The starting design was a 76-residue helical minibinder set against GDP-mannose-dependent alpha-(1-6)-phosphatidylinositol monomannoside mannosyltransferase from Actinomycetes, possibly a single domain of the enzyme. All structures and binding effects described here were predicted by computation, and none was measured.

Target sequence: MSRVLLVTNDFPPRRGGIQSYLEEFVGRLVEAGSHSVTVYAPQWKGAQAYDDAACAAGYRVVRHPGTLMLPAPAVDSRMRRLIAEYGIDTVWFGAAAPLALLAPRARRAGATRIVASTHGHEVGWSMLPVARSVLRRIGDSADVVTFVSRYTQARFAPAFGPGAALEYLPPGVDSDRFRPDPAARAELRKRYRLDERPVVVCVSRLVPRKGQDMLIKALPAIRRRVDGRR

Starting binder sequence: DESYDQILKNINLFTNPKIKKLLKRALDLLSQPVFTKEDEKESAELVKEAFKTAKEEGVDEEEVEVAIGVILMFRQ

In silico complex, binder last:
């Protein structure tokens, strides 16, 4: 149902905490079986071998020809072509600043939902007035902003303004909460109400990591049941 | 280093010379390895001037905003 484009500077085979976090969530989205995932990430040494393994694991990686993606014409253009080519309905910016500044462009290209993830370093941005204004613009254009800890959420979430839903998404999301359940919810997307947020539910559900205890924030269930739409 | 050069390359895509000059000054200021409270104040003034100049010169303010956001990667 959902077709996701993850746009990120931080993705394997380049190593780092953000890239491991994003890789884990991509794997869980694919495992859940109700999402197609395309990743748009920079080139890196060893990318071809990684991308071949990703394809075998059920997701596609598309590489920008440089090692750094900026929200500039080349990345904007490629992102918009990917949105059209793969019928992307959800664009997920893996680290909100600065690539989530492309959110208006992604929406104009056909994305109906924008998710922007934060990782904690945004605390510094929230204290610098110029950078705080950039966070506000990202928050005004995204539907969901995610946070990896309640501490960082409390510290810098106000910088994003009132428009976006703020969702707690720590490492180790529970994949059991990701699967669609049309009968049990009476999948009342209807409720419809619920939701305009199916990607939030998929992205923000928690999967316990091996050997870790995570404080799981109670996330809103998909609040709406729809009679064929949510 | 490499980030600086790529960001400068993007700044050079602007055709308006006043905007290009202001963004290059912002890049040089915000990319400094040591960043003081005086630098913070000057960066705020530079950004304000960049948006004012974009409005006066008919440069797309969304493009200037994106360029500023890119430069701010140095302050992460």
């Amino acid at each position: 149902m959902s077709r996701v484009l993850l746009v990120t500077n931080d993705f394997p085979p380049r190593r780092g905490g953000i890239q491991s976090y994003l890789e884990e969530f991509v794997g869980r989205l694919v495992e859940a079986g109700s999402h197609s995932v395309t990743v748009y990430a920079p080139q890196w040494k060893g990318a071809q071998a990684y991308d071949d393994a990703a394809c075998a694991a059920g997701y596609r990686v598309v590489r920008h020809p440089g090692t750094l993606m900026l929200p500039a014409p080349a990345v904007d253009s490629r992102m918009r072509r990917l949105i059209a080519e793969y019928g992307i309905d959800t664009v997920w910016f893996g680290a909100a600043a600065p690539l989530a500044l492309l959110a208006p462009r992604a929406r104009r290209a056909g994305a109906t939902r924008i998710v922007a993830s934060t990782h904690g370093h945004e605390v510094g941005w929230s204290m610098l007035p110029v950078a705080r204004s950039v966070l506000r613009r990202i928050g005004d254009s995204a539907d969901v902003v995610t946070f990896v800890s309640r501490y960082t959420q409390a510290r810098f979430a106000p910088a994003f303004g009132p428009g976006a839903a703020l969702e707690y998404l720590p490492p180790g999301v529970d994949s059991d909460r990701f699967r669609p359940d049309p009968a049990a919810r009476a999948e009342l997307r209807k409720r419809y109400r619920l939701d305009e947020r199916p990607v939030v539910v998929c992205v923000s559900r928690l999967v316990p990591r091996k050997g870790q205890d995570m404080l799981i924030k109670a996330l809103p269930a998909i609040r709406r049941r729809v009679d064929g739409r949510r | 280093d490499e980030s600086y050069d790529q960001i400068l390359k993007n700044i050079n895509l602007f055709t308006n010379p006043k905007i290009k000059k202001l963004l290059k000054r912002a890049l040089d200021l915000l990319s400094q390895p040591v960043f003081t409270k005086e630098d913070e104040k000057e960066s705020a003034e530079l950004v304000k001037e960049a948006f004012k100049t974009a409005k006066e010169e008919g440069v797309d303010e969304e493009e200037v905003e994106v360029a500023i956001g890119v430069i701010l990667m140095f302050r992460q």

The binder leaned on the target mainly through its fourth helix. There, Glu62 formed salt bridges with target Arg105 and Arg108, and Glu65 paired with target Arg137. Binder Val66 and Val70 met the target loop around Pro71, binder Leu72 lay against target Trp125, Val130 and Ala131, and binder Met73 rested on target Pro98. The binder's first and third helices and its C-terminal tail added further contacts.

The first step, V70I, left the score essentially unchanged. Isoleucine touched the same target loop residues as valine, Leu70 and Pro71, so its extra carbon found no new partner. The starting sequence remained the working design.

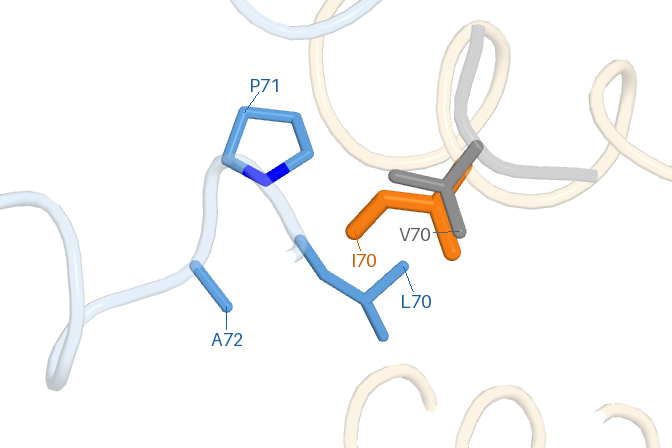
V70I beside target Leu70, Pro71 and Ala72, with the old binder laid onto the new pose, the old side chain gray, the new one orange and target residues blue. Throughout, dashed lines are the polar contacts of just the one model drawn; only those that persist from model to model count as bonds in the text.

E56D+V66W was far superior by the score and became the working design. Binder position 56, in the third helix, had no steady target contact before or after. At position 66, valine had reached only target Pro71, whereas tryptophan also met Ala72, Pro73, Asp76, Leu101, Leu102 and Arg105 and hydrogen-bonded to the Leu101 backbone. The pose shifted, and binder Asp60 gained a salt bridge with target Arg105. The indole, with its broad face and NH donor, probably drove the gain, although neither swap was tried alone.

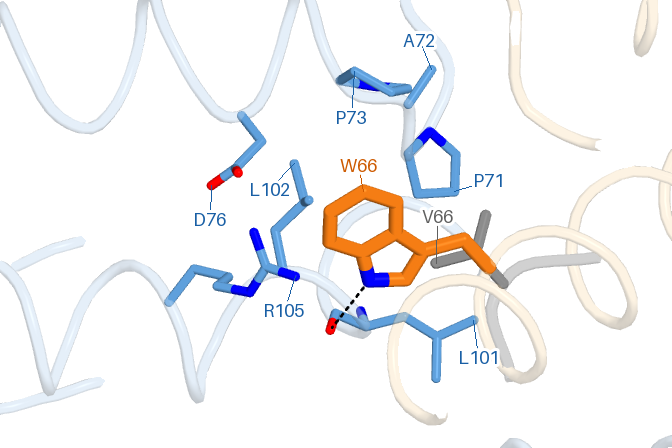
V66W among target Pro71, Pro73, Leu101, Leu102 and Arg105, with the old binder laid onto the new pose.

W66R+L72M proved far inferior to the working design. Methionine kept the target partners of binder Leu72. Arginine still touched target Pro71, Leu101 and Leu102, but lost the backbone hydrogen bond and put positive charge beside target Arg105, whose salt bridges to binder Asp60 and Glu62 disappeared. Poorer filling and repulsion at position 66 seemed the likelier causes.

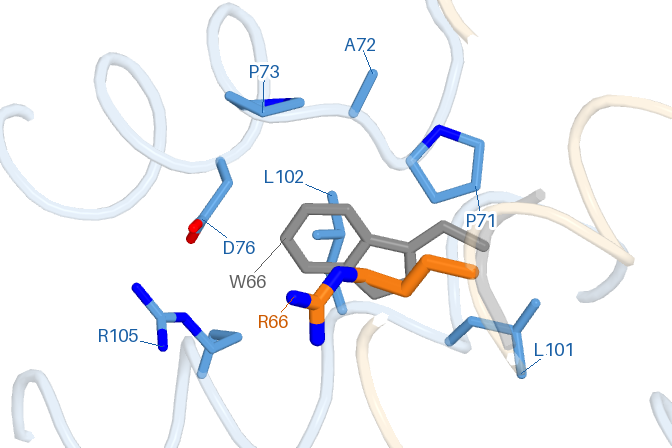
W66R with target Pro71, Leu101, Leu102 and Arg105.

By the score, E2N+W66K was also far inferior. Binder position 2 made no steady contact in either form. The lysine formed a salt bridge with target Asp76, but sat near the like charge of target Arg105 and gave up target Ala72, Pro73 and the backbone hydrogen bond. A new ion pair apparently could not replace the ring.

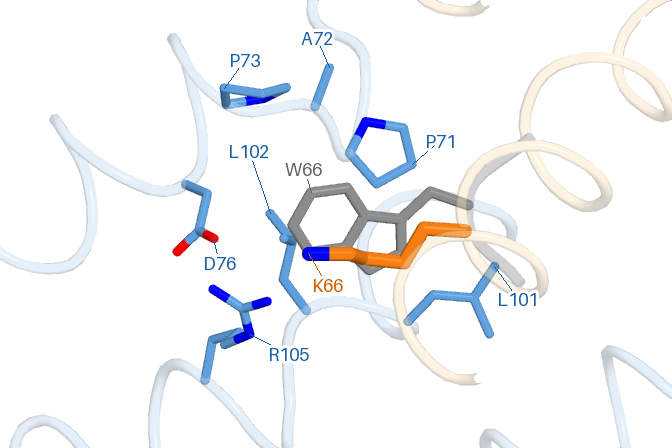
W66K with target Pro71, Asp76, Leu101 and Arg105.

The next step, G69L+M73V, came out far inferior. Both positions lay in the binder's fourth helix, where Gly69 had grazed target Pro98, Leu101 and Trp125, and Met73 had rested on target Leu70 and Pro98. The variant could not be placed reliably, so its contacts offered no explanation. Leucine may have crowded a close approach, or the shorter, branched valine may have served the helix and interface poorly.

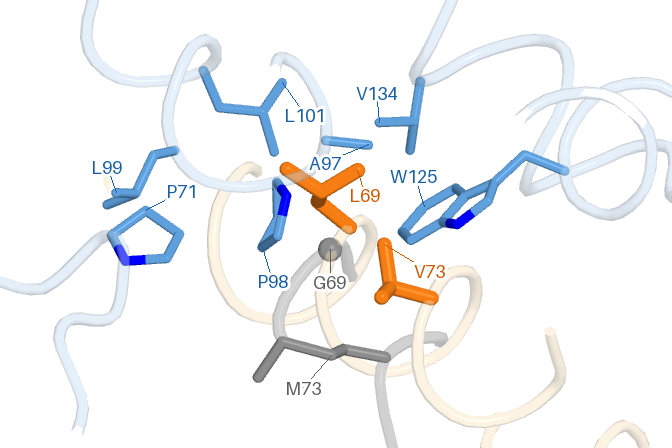
G69L+M73V laid onto the earlier design's pose, near target Pro98, Leu101, Trp125 and Val134.

W66E alone was far inferior by the score. Glutamate paired with target Arg105, but of the tryptophan's packing only the contact with target Pro71 survived. This single swap isolated the value of binder Trp66. Since variants with either charge there had fared badly, the site appeared to favor broad, largely nonpolar coverage over ion pairing.

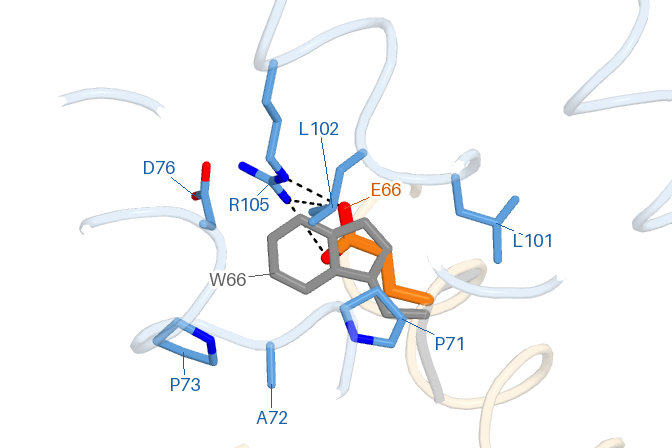
W66E with target Pro71, Asp76, Leu101 and Arg105.

L72F was superior by the score and was carried forward. On the binder's fourth helix, phenylalanine kept leucine's contacts with target Val130 and Ala131 but lost Trp125. Binder Met73 traded target Leu70 for Ala97, while binder Gln6 picked up that leucine. The ring may have fitted this nonpolar patch better or helped its neighbors settle, but the contacts did not show which.

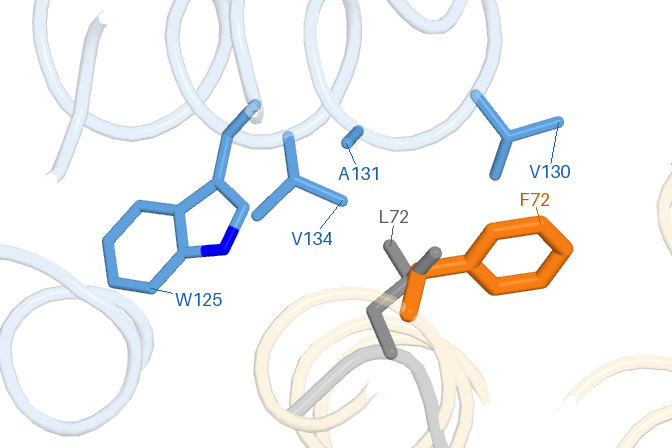
L72F against target Trp125, Val130, Ala131 and Val134.

V70S gave a superior score as well and joined the working design. Valine had touched target Leu70, Pro71 and Pro98, while serine touched only Leu70, so added packing at this position was not the reason. A small polar residue may have let the helix seat differently, although the larger isoleucine had earlier cost nothing. In the resulting model, binder Met73 lay among target Ala97, Pro98, Trp125, Ala131, Val134 and Leu135.

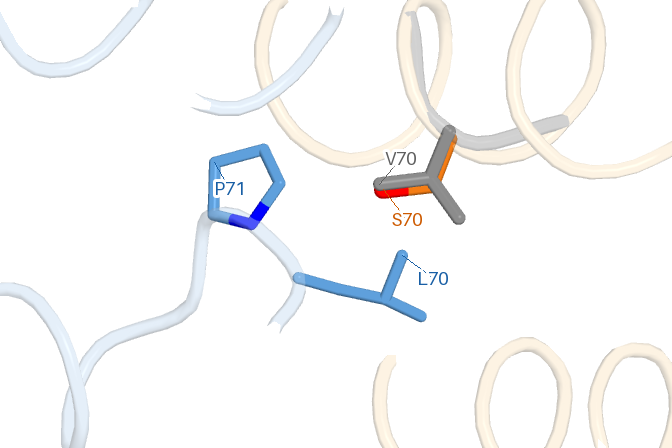
V70S beside target Leu70 and Pro71, with the old binder laid onto the new pose.

L30Y scored about level with the working design and was not kept. Leucine, in the binder's second helix, had made no steady contact, and tyrosine only brushed target Leu128 and Val130. As the pose shifted, binder Phe72 gained target Trp125 and Ala131 while binder Met73 lost them, perhaps an even exchange.

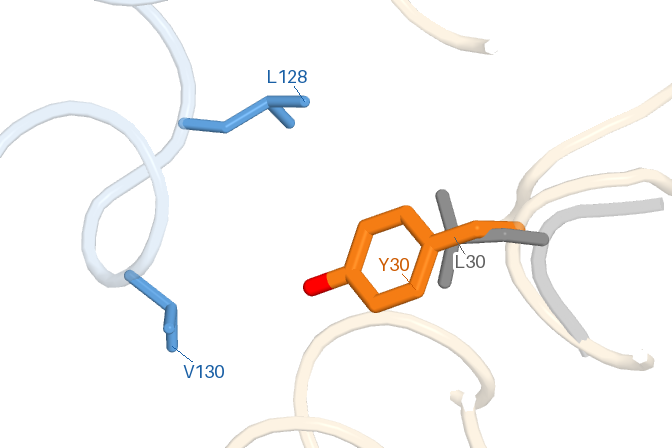
L30Y near target Leu128 and Val130.

T36S+W66L was inferior by the score. Binder position 36, in a loop, had no steady contact either way. Leucine at position 66 held target Pro71, Leu101 and Leu102, but lacked the tryptophan's wider reach and its hydrogen bond, and the pose moved. Nonpolar character alone seemed insufficient here, though a contribution from the loop swap could not be excluded.

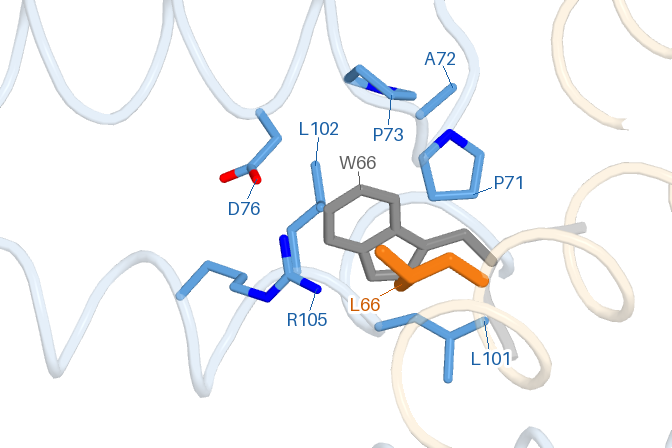
W66L with target Pro71, Pro73, Leu101 and Leu102.

With E62H, the score hardly moved, and the working design stood. In the binder's fourth helix, histidine gave up the glutamate's salt bridges with target Arg105 and Arg108 and leaned on target Pro104 in a shifted pose. Either the new contact compensated, or the bridges were worth little, as is common for ion pairs exposed to water.

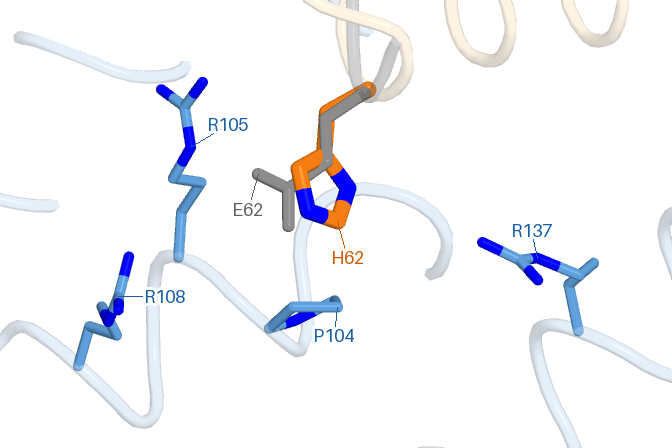
E62H near target Pro104, Arg105, Arg108 and Arg137.

F35L+R75K was neither superior nor inferior and was set aside. Neither binder loop position had held a steady contact beforehand. Afterward, lysine lay against target Leu128 and leucine skimmed it, while binder Glu40 left target Pro129 as the pose shifted. These peripheral contacts appeared to bring no net benefit.

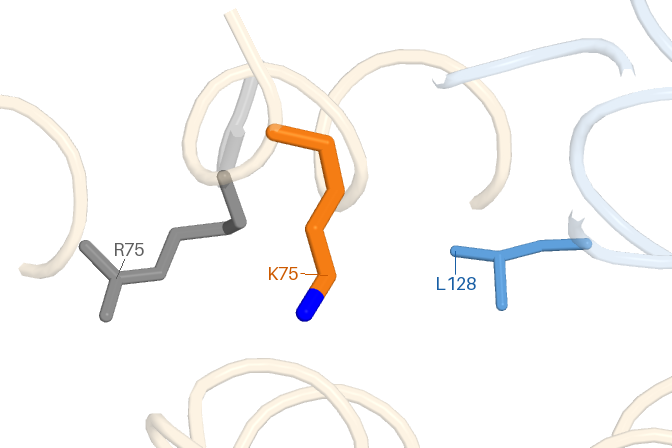
R75K beside target Leu128, with the old binder laid onto the new pose.

E62S roughly tied with the working design, which kept its glutamate. Serine lost both salt bridges and made only glancing contact with target Arg105, strengthening the inference that those bridges were dispensable. The shifted pose also lacked the hydrogen bond from binder Trp66 to target Leu101, suggesting that the ring's packing mattered more than that bond.

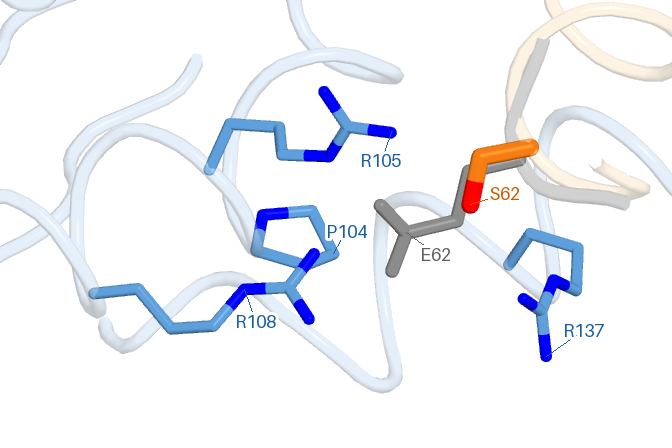
E62S near target Pro104, Arg105, Arg108 and Arg137.

M73L made no appreciable difference to the score and was not adopted. Leucine preserved the methionine's contacts with target Ala97, Trp125, Ala131 and Val134 but missed Pro98 and Leu135. This hydrophobic patch seemed to accept another nonpolar side chain of similar volume.

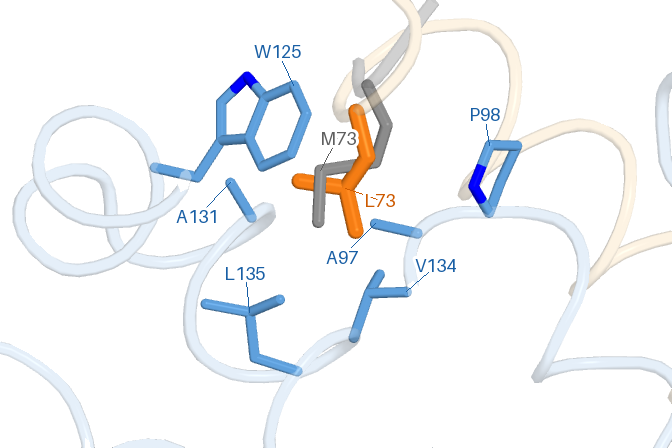
M73L among target Ala97, Pro98, Trp125, Ala131, Val134 and Leu135.

G69A came out about even, so glycine stayed. Where binder Gly69 had just skimmed target Pro98, Leu101 and Val134, alanine pressed against target Trp125 and Val134. The pose shifted and binder Trp66 lost its hydrogen bond to the target backbone. There was evidently room for a methyl group, with gains and losses that may have cancelled.

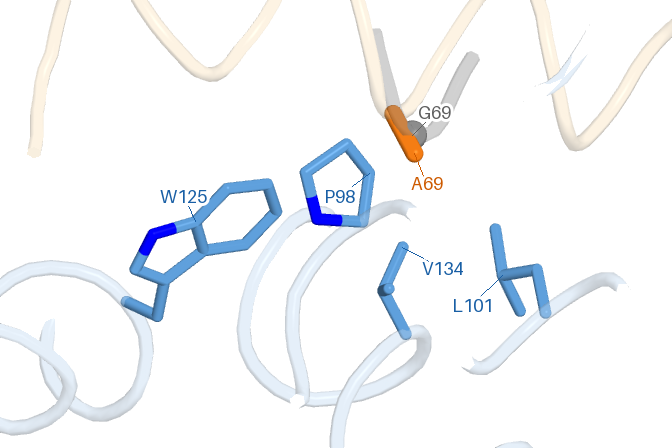
G69A facing target Pro98, Leu101, Trp125 and Val134.

The score for E2N+T36D was comparable to that of the working design, and neither swap was retained. Binder Glu2, in the first helix, had by now acquired a hydrogen bond to target Thr67, which asparagine lost at no apparent cost. Binder position 36 still had no steady partner. Target Trp125 and Ala131 passed to binder Phe72, a shift shared by several unrelated swaps and probably a sign of play in the modelled pose.

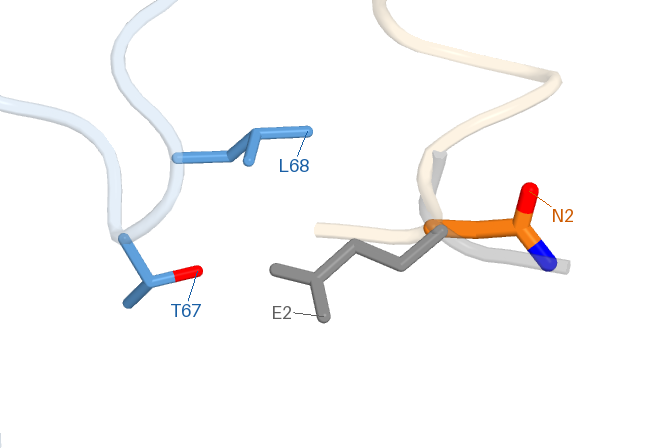
E2N beside target Thr67 and Leu68.

E40N+E62H was inferior by the score. In the binder's third helix, Glu40 had rested on target Pro129, whereas asparagine barely reached target Leu128. Histidine again exchanged the arginine bridges for target Pro104. Because E62H alone had been neutral, the loss pointed to E40N or to the combination. The contacts did not fully explain it, since other variants had lost the Pro129 contact without penalty.

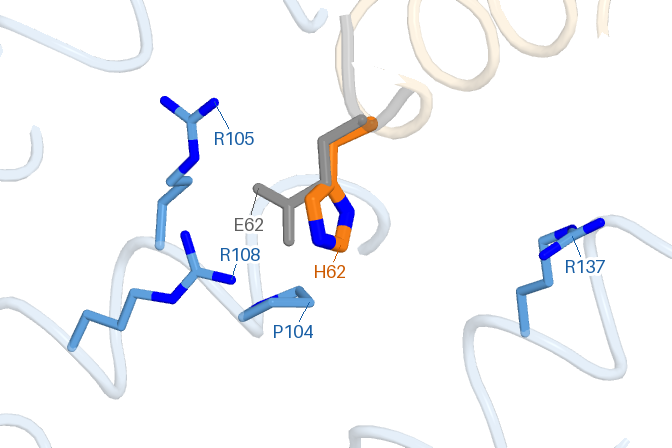
The E62H swap of E40N+E62H, near target Pro104, Arg105, Arg108 and Arg137.

The best design overall carried E56D+V66W+V70S+L72F. It was far superior to the start by the score, and its interface was predicted with confidence.

Final binder sequence: DESYDQILKNINLFTNPKIKKLLKRALDLLSQPVFTKEDEKESAELVKEAFKTAKDEGVDEEEVEWAIGSIFMFRQ

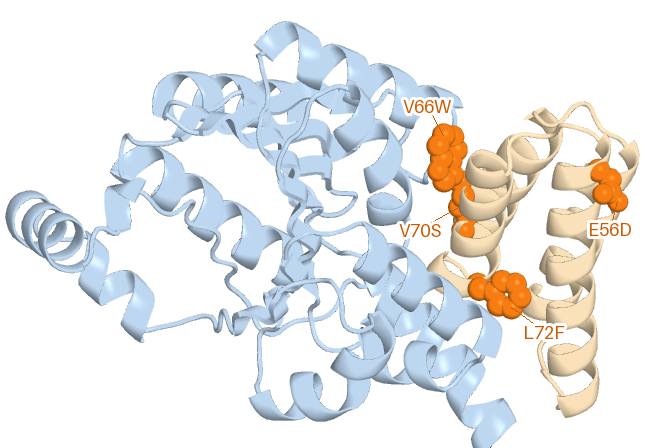
The whole final complex, with the target pale blue, the binder pale orange and the side chains that differ from the start as orange spheres.

The predictions favored a binder whose fourth helix carried the interface, above all through a tryptophan at position 66 lying between the target's Pro71 loop and its Leu101, Leu102 and Arg105. Further along that helix, they favored serine over valine at 70 and phenylalanine over leucine at 72, next to target Val130. Methionine or leucine suited position 73, against the nonpolar surface around target Trp125 and Val134, and glycine or alanine suited position 69. Binder Phe74 lay against target Asn9, Leu68, Leu70 and Pro98, and binder Asp60 and Glu65 paired with target arginines, but these positions were never varied.

Binder Glu62 could be replaced on its own with little change in predicted binding, and added contacts near target Leu128 brought no net gain. The predictions argued against a charged or smaller side chain at binder position 66, against leucine at 69 together with valine at 73, and against combining asparagine at 40 with histidine at 62.